Student: How can a nanobody grip a site that combines exposed, greasy rings with charged and polar groups? The target is 5-carboxymethyl-2-hydroxymuconate Delta-isomerase from Limnobacter.

Target: MPHVTVEYSSNLSTLDVPWVLYKLNQCLVDLDIFQESDIKTRAYRADPFLIGLQDEAVEHAFFVVRVEMLSGRERAVKVQVGQALLRTLEVLRIGLPEVTTQLTVQVQEIEPEIYFKSYTTGD

Starting nanobody: QVQLQESGGGLVQPGGSLRLSCAASGLTSSTYGMGWFRQAPGKEREFVAMISLRSGNTDYADSVKGRFTISRDNGKNTVYLQMDSLKPEDTAVYYCAAASVGILRYRPRSGLVSWGQGTQVTVSS

Tutor: Every structure and outcome here is a computed prediction, plausible but untested. The target presents Asp16 on a loop, and Pro18, Trp19, Tyr22, Lys23, Gln26 and Glu36 on helices. Numbering runs sequentially along each chain, without an antibody scheme.

Student: What does p.Ser55Arg do in the nanobody's CDR2?

Tutor: Ser55 hydrogen-bonds to target Asp16 through both backbone and side chain. The mutation is predicted to destabilize the complex. No reliable pose emerges, but arginine may be too bulky here, despite its complementary charge.

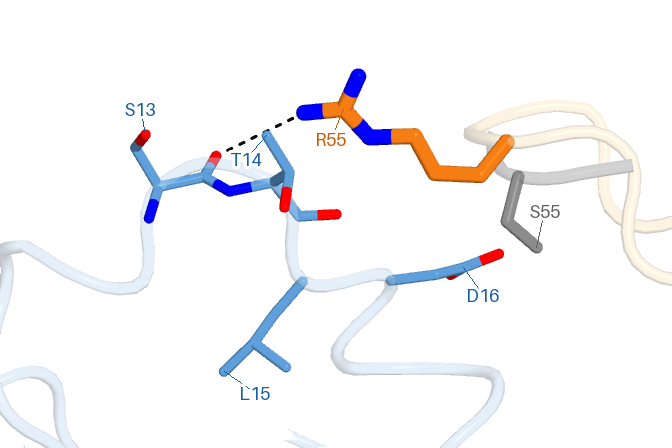
The p.Ser55Arg site with target Ser13, Thr14, Leu15 and Asp16; close-ups show old side chains in gray, new ones in orange and target residues in blue. Dashes in these pictures mark polar contacts in a single prediction; the text follows the consensus of the predictions, so the two can differ.

Student: And p.Tyr32Trp + p.Ser52Leu?

Tutor: Tyr32 in CDR1 rests on target Pro18, while Ser52 in CDR2 hydrogen-bonds to target Asp16 and touches Trp19. This mutant is a predicted loss, and its placement is uncertain. Leucine cannot replace serine's hydroxyl bond, though either mutation could be responsible.

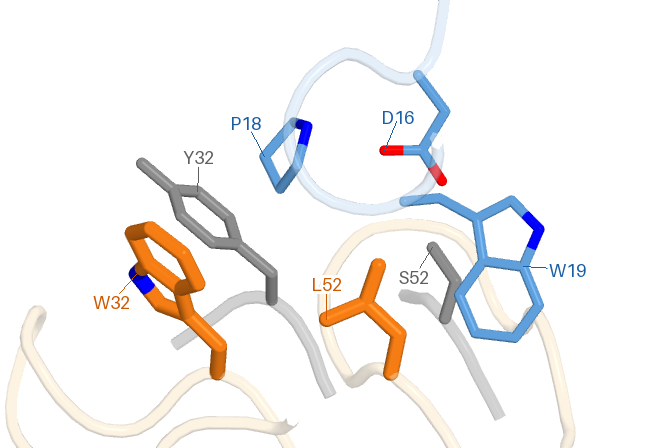
Mutations p.Tyr32Trp + p.Ser52Leu with target Asp16, Pro18 and Trp19.

Student: What about p.Asn57Gly + p.Asp59Trp in CDR2?

Tutor: Asn57 lies against target Trp19, and Asp59 hydrogen-bonds to target Tyr22. The pair is predicted to diminish binding. With no dependable pose, I can only infer that glycine gives up packing or tryptophan disrupts a polar contact.

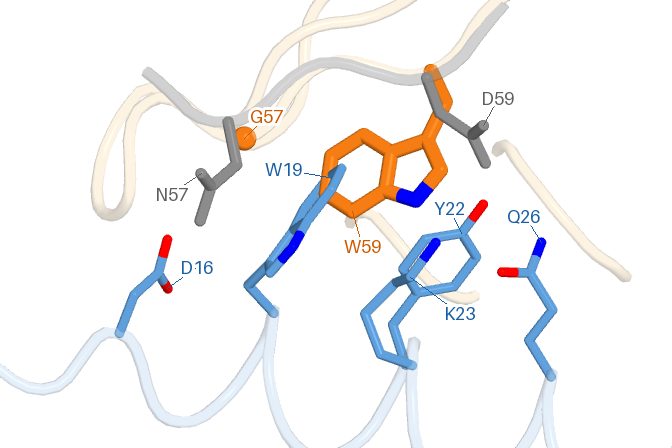
Mutant p.Asn57Gly + p.Asp59Trp laid onto the earlier pose, near target Trp19, Tyr22 and Gln26.

Student: How does p.Tyr32Lys fare?

Tutor: It removes the ring that meets target Pro18, and the result is a predicted loss. The new contacts are unclear, but an aromatic face probably suits proline better than a flexible, charged chain does.

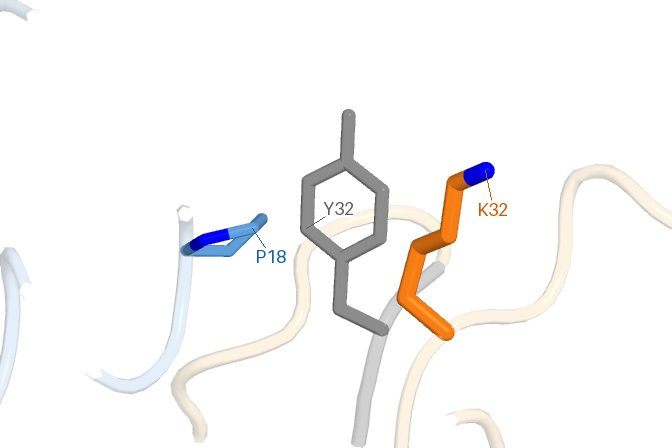
Mutation p.Tyr32Lys beside target Pro18.

Student: What happens with p.Met50Leu + p.Asp59Glu?

Tutor: Met50 in CDR2 touches target Trp19 and Tyr22, and Asp59 has its bond to that tyrosine. Together the mutations are predicted to stabilize the complex, so this becomes the parent sequence, on which further mutants are built. Leu50 keeps the Trp19 contact, while Glu59 lies against target Tyr22 and hydrogen-bonds to both it and Gln26. Glutamate's longer reach may help, but neither mutation is tested alone.

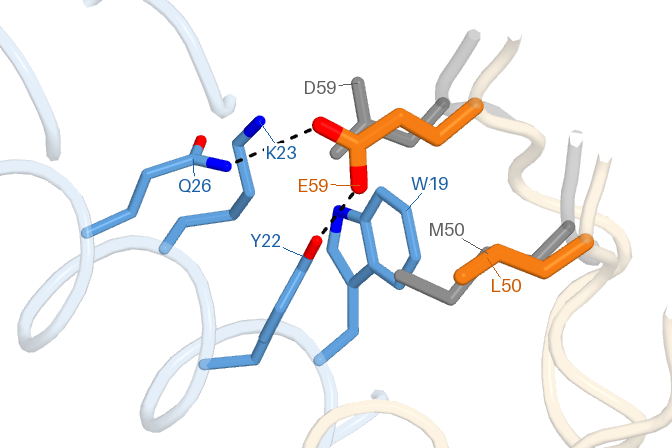
Mutations p.Met50Leu + p.Asp59Glu with target Trp19, Tyr22, Lys23 and Gln26.

Student: And p.Ser55Gly?

Tutor: Ser55 still touches and hydrogen-bonds to target Asp16. Predicted binding is about unchanged, so the parent sequence stays. Gly55 bonds to Asp16 through its backbone, and binder Asn57 gains a bond there too, which may compensate for the missing hydroxyl.

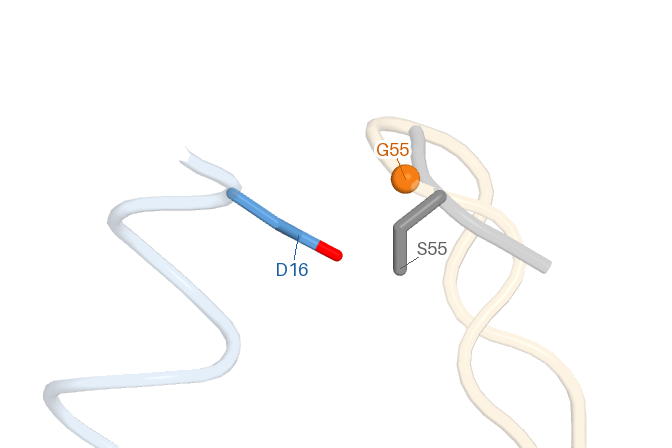
Mutation p.Ser55Gly beside target Asp16.

Student: What about its neighbor, with p.Arg54Lys?

Tutor: Arg54 leans on target Pro18. The prediction is essentially neutral, and arginine is retained. Lysine touches target Asp16 and Pro18, suggesting that either long, positive side chain can serve.

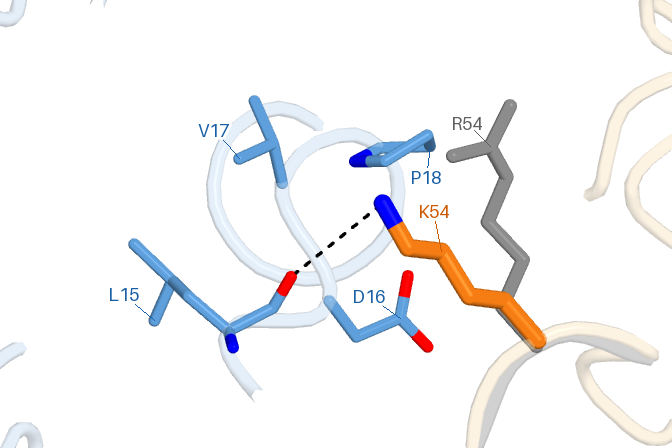
Mutation p.Arg54Lys with target Leu15, Asp16, Val17 and Pro18.

Student: What comes of p.Ser55Leu + p.Thr58Val?

Tutor: Ser55 bonds to target Asp16, whereas Thr58, also in CDR2, only grazes target Trp19. This combination is predicted to destabilize the complex and yields no trustworthy pose. A greasy leucine beside a carboxylate is a plausible cause, though valine may contribute.

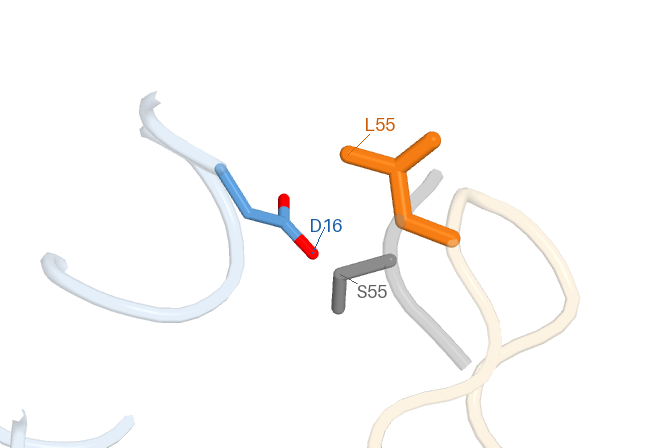
Mutation p.Ser55Leu beside target Asp16.

Student: In CDR3, what does p.Arg107Gly do?

Tutor: Arg107 forms a salt bridge with target Glu36. There is no clear predicted gain or loss, and the parent sequence keeps arginine. Glycine makes no lasting target contact, so the bridge seems to add little, perhaps because water competes for both charges.

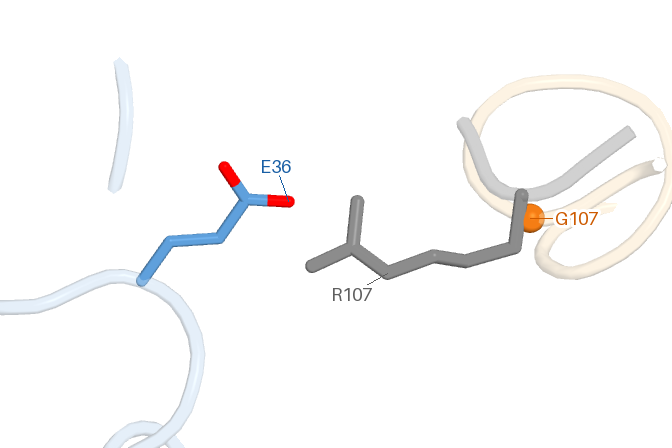
Mutation p.Arg107Gly with target Glu36.

Student: And p.Gly102Ala?

Tutor: Gly102 in CDR3 just brushes target Tyr22. Alanine is predicted to boost binding and joins the parent sequence. It too hardly reaches Tyr22, so contacts do not explain the gain. Its methyl group might limit the loop's flexibility.

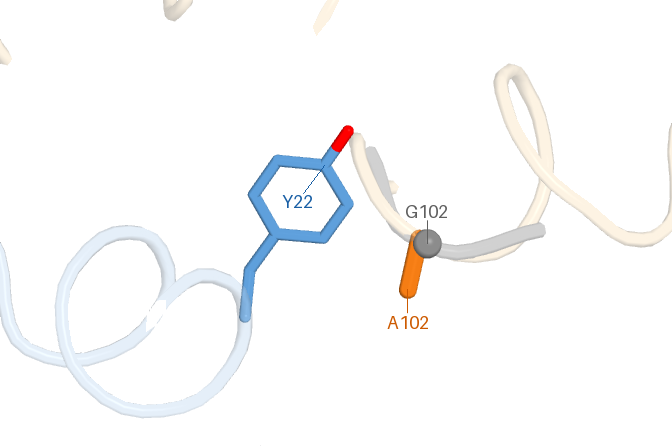
Mutation p.Gly102Ala beside target Tyr22.

Student: How about p.Asn57Tyr + p.Arg107Gly?

Tutor: Asn57 sits against target Trp19, and Arg107 pairs with target Glu36. The predicted loss is large, and the mutant cannot be placed reliably. Since p.Arg107Gly alone is neutral in the previous parent sequence, suspicion falls on tyrosine, which may not fit beside Trp19.

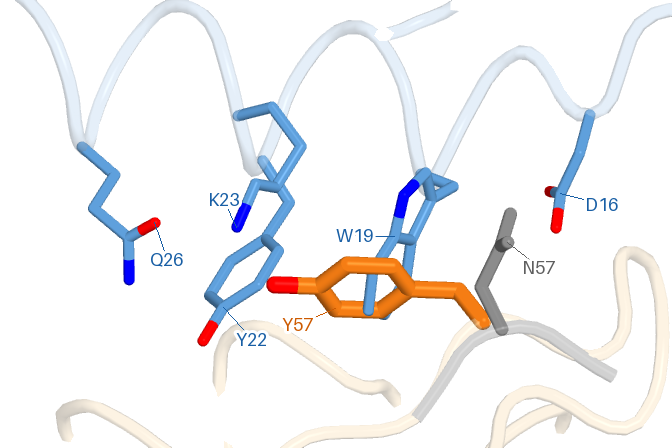
Mutation p.Asn57Tyr, with the mutant laid onto the earlier pose, near target Asp16, Trp19 and Tyr22.

Student: What does p.Leu50Met + p.Tyr106Phe give?

Tutor: Leu50 contacts target Trp19, while Tyr106 in CDR3 lies against target Tyr22 and hydrogen-bonds to Gln26. The pair is predicted to diminish binding. Neither new residue holds a steady contact. Binder Glu59 also loses target Tyr22 and binder Val101 loses target Trp19, while binder Tyr32 picks up target Asp16 and Trp19. The interface appears to shift, possibly for want of the tyrosine hydroxyl, though methionine's part cannot be separated.

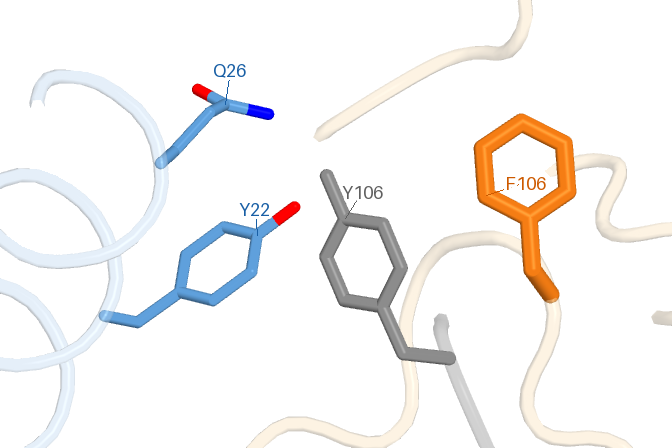
Mutation p.Tyr106Phe with target Tyr22 and Gln26.

Student: And p.Val101Phe?

Tutor: Val101 in CDR3 touches target Trp19 and Tyr22. This brings a large predicted gain and is carried into the parent sequence. Phe101 keeps both contacts and adds target Pro18, so its broad ring probably covers the hydrophobic face of the helix more fully.

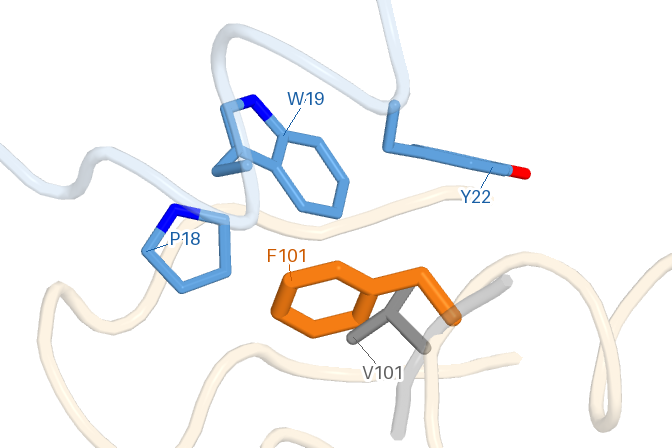
Mutation p.Val101Phe with target Pro18, Trp19 and Tyr22.

Student: What about p.Phe101Pro + p.Tyr106Phe?

Tutor: Phe101 spans those three target rings, and Tyr106 engages target Tyr22 and Gln26. The mutant is predicted to destabilize the complex severely, with no convincing pose. Proline removes aromatic surface and constrains the backbone, while phenylalanine lacks the hydroxyl for Gln26. Both could matter.

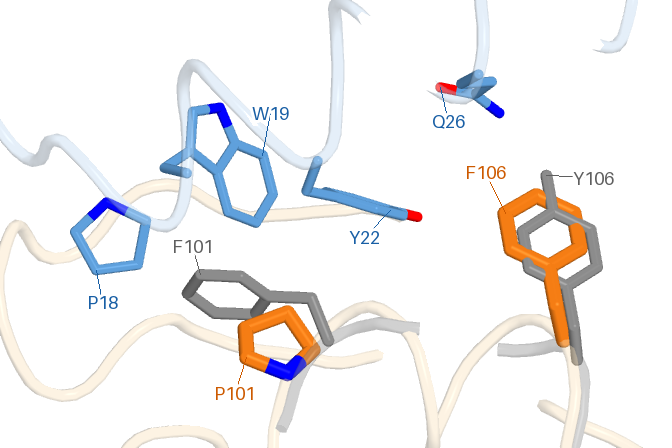
Mutations p.Phe101Pro + p.Tyr106Phe with target Pro18, Trp19, Tyr22 and Gln26.

Student: How does p.Ser55Asp fare?

Tutor: It replaces the serine bonded to target Asp16, and is predicted to diminish binding sharply. The geometry is uncertain, but two neighboring carboxylates would likely repel each other.

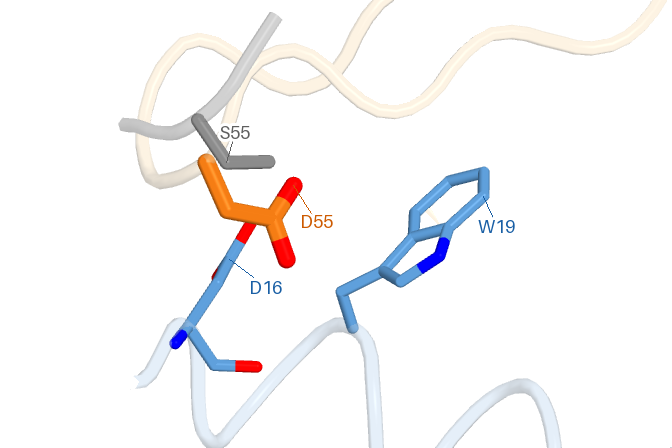
Mutant p.Ser55Asp laid onto the earlier pose, with target Asp16 and Trp19.

Student: Which design is best overall?

Tutor: The one carrying p.Met50Leu + p.Asp59Glu + p.Val101Phe + p.Gly102Ala, a large predicted gain over the start. In its confidently modelled interface, Glu59 also forms a salt bridge with target Lys23, Ala102 rests against target Tyr22, and Arg54 hydrogen-bonds to the backbone of target Leu15.

Final nanobody: QVQLQESGGGLVQPGGSLRLSCAASGLTSSTYGMGWFRQAPGKEREFVALISLRSGNTEYADSVKGRFTISRDNGKNTVYLQMDSLKPEDTAVYYCAAASFAILRYRPRSGLVSWGQGTQVTVSS

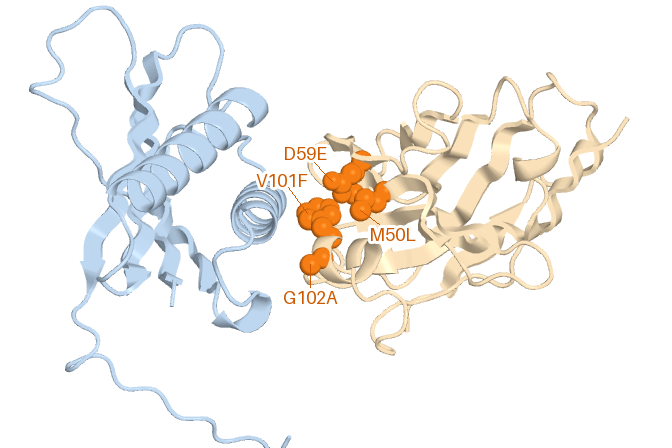
The whole final complex, with the target in pale blue, the binder in pale orange and side chains that differ from the start as orange spheres.

Student: So what does this target want from a binder?

Tutor: The predictions favor a hydrophobic center with well-matched polar edges. At the center, they favor an aromatic ring at binder position 101 across target Pro18, Trp19 and Tyr22, with alanine over glycine at 102. Binder Tyr32, Leu50 and Asn57 complete the packing around Pro18 and Trp19.

At one edge, small hydrogen-bond donors, binder Ser52 and Ser55, suit target Asp16, and glycine is tolerated at 55. At the other, binder Glu59 and Tyr106 offer polar groups that reach target Gln26 while lying against Tyr22. The evidence for positions 50, 52, 57, 59 and 106 comes only from paired mutations, so it is less certain. Position 54 accepts lysine or arginine, and the salt bridge from 107 appears dispensable.

The predictions argue against bulk or negative charge at 55, lysine at 32, probably a large ring at 57, and giving up the ring at 101.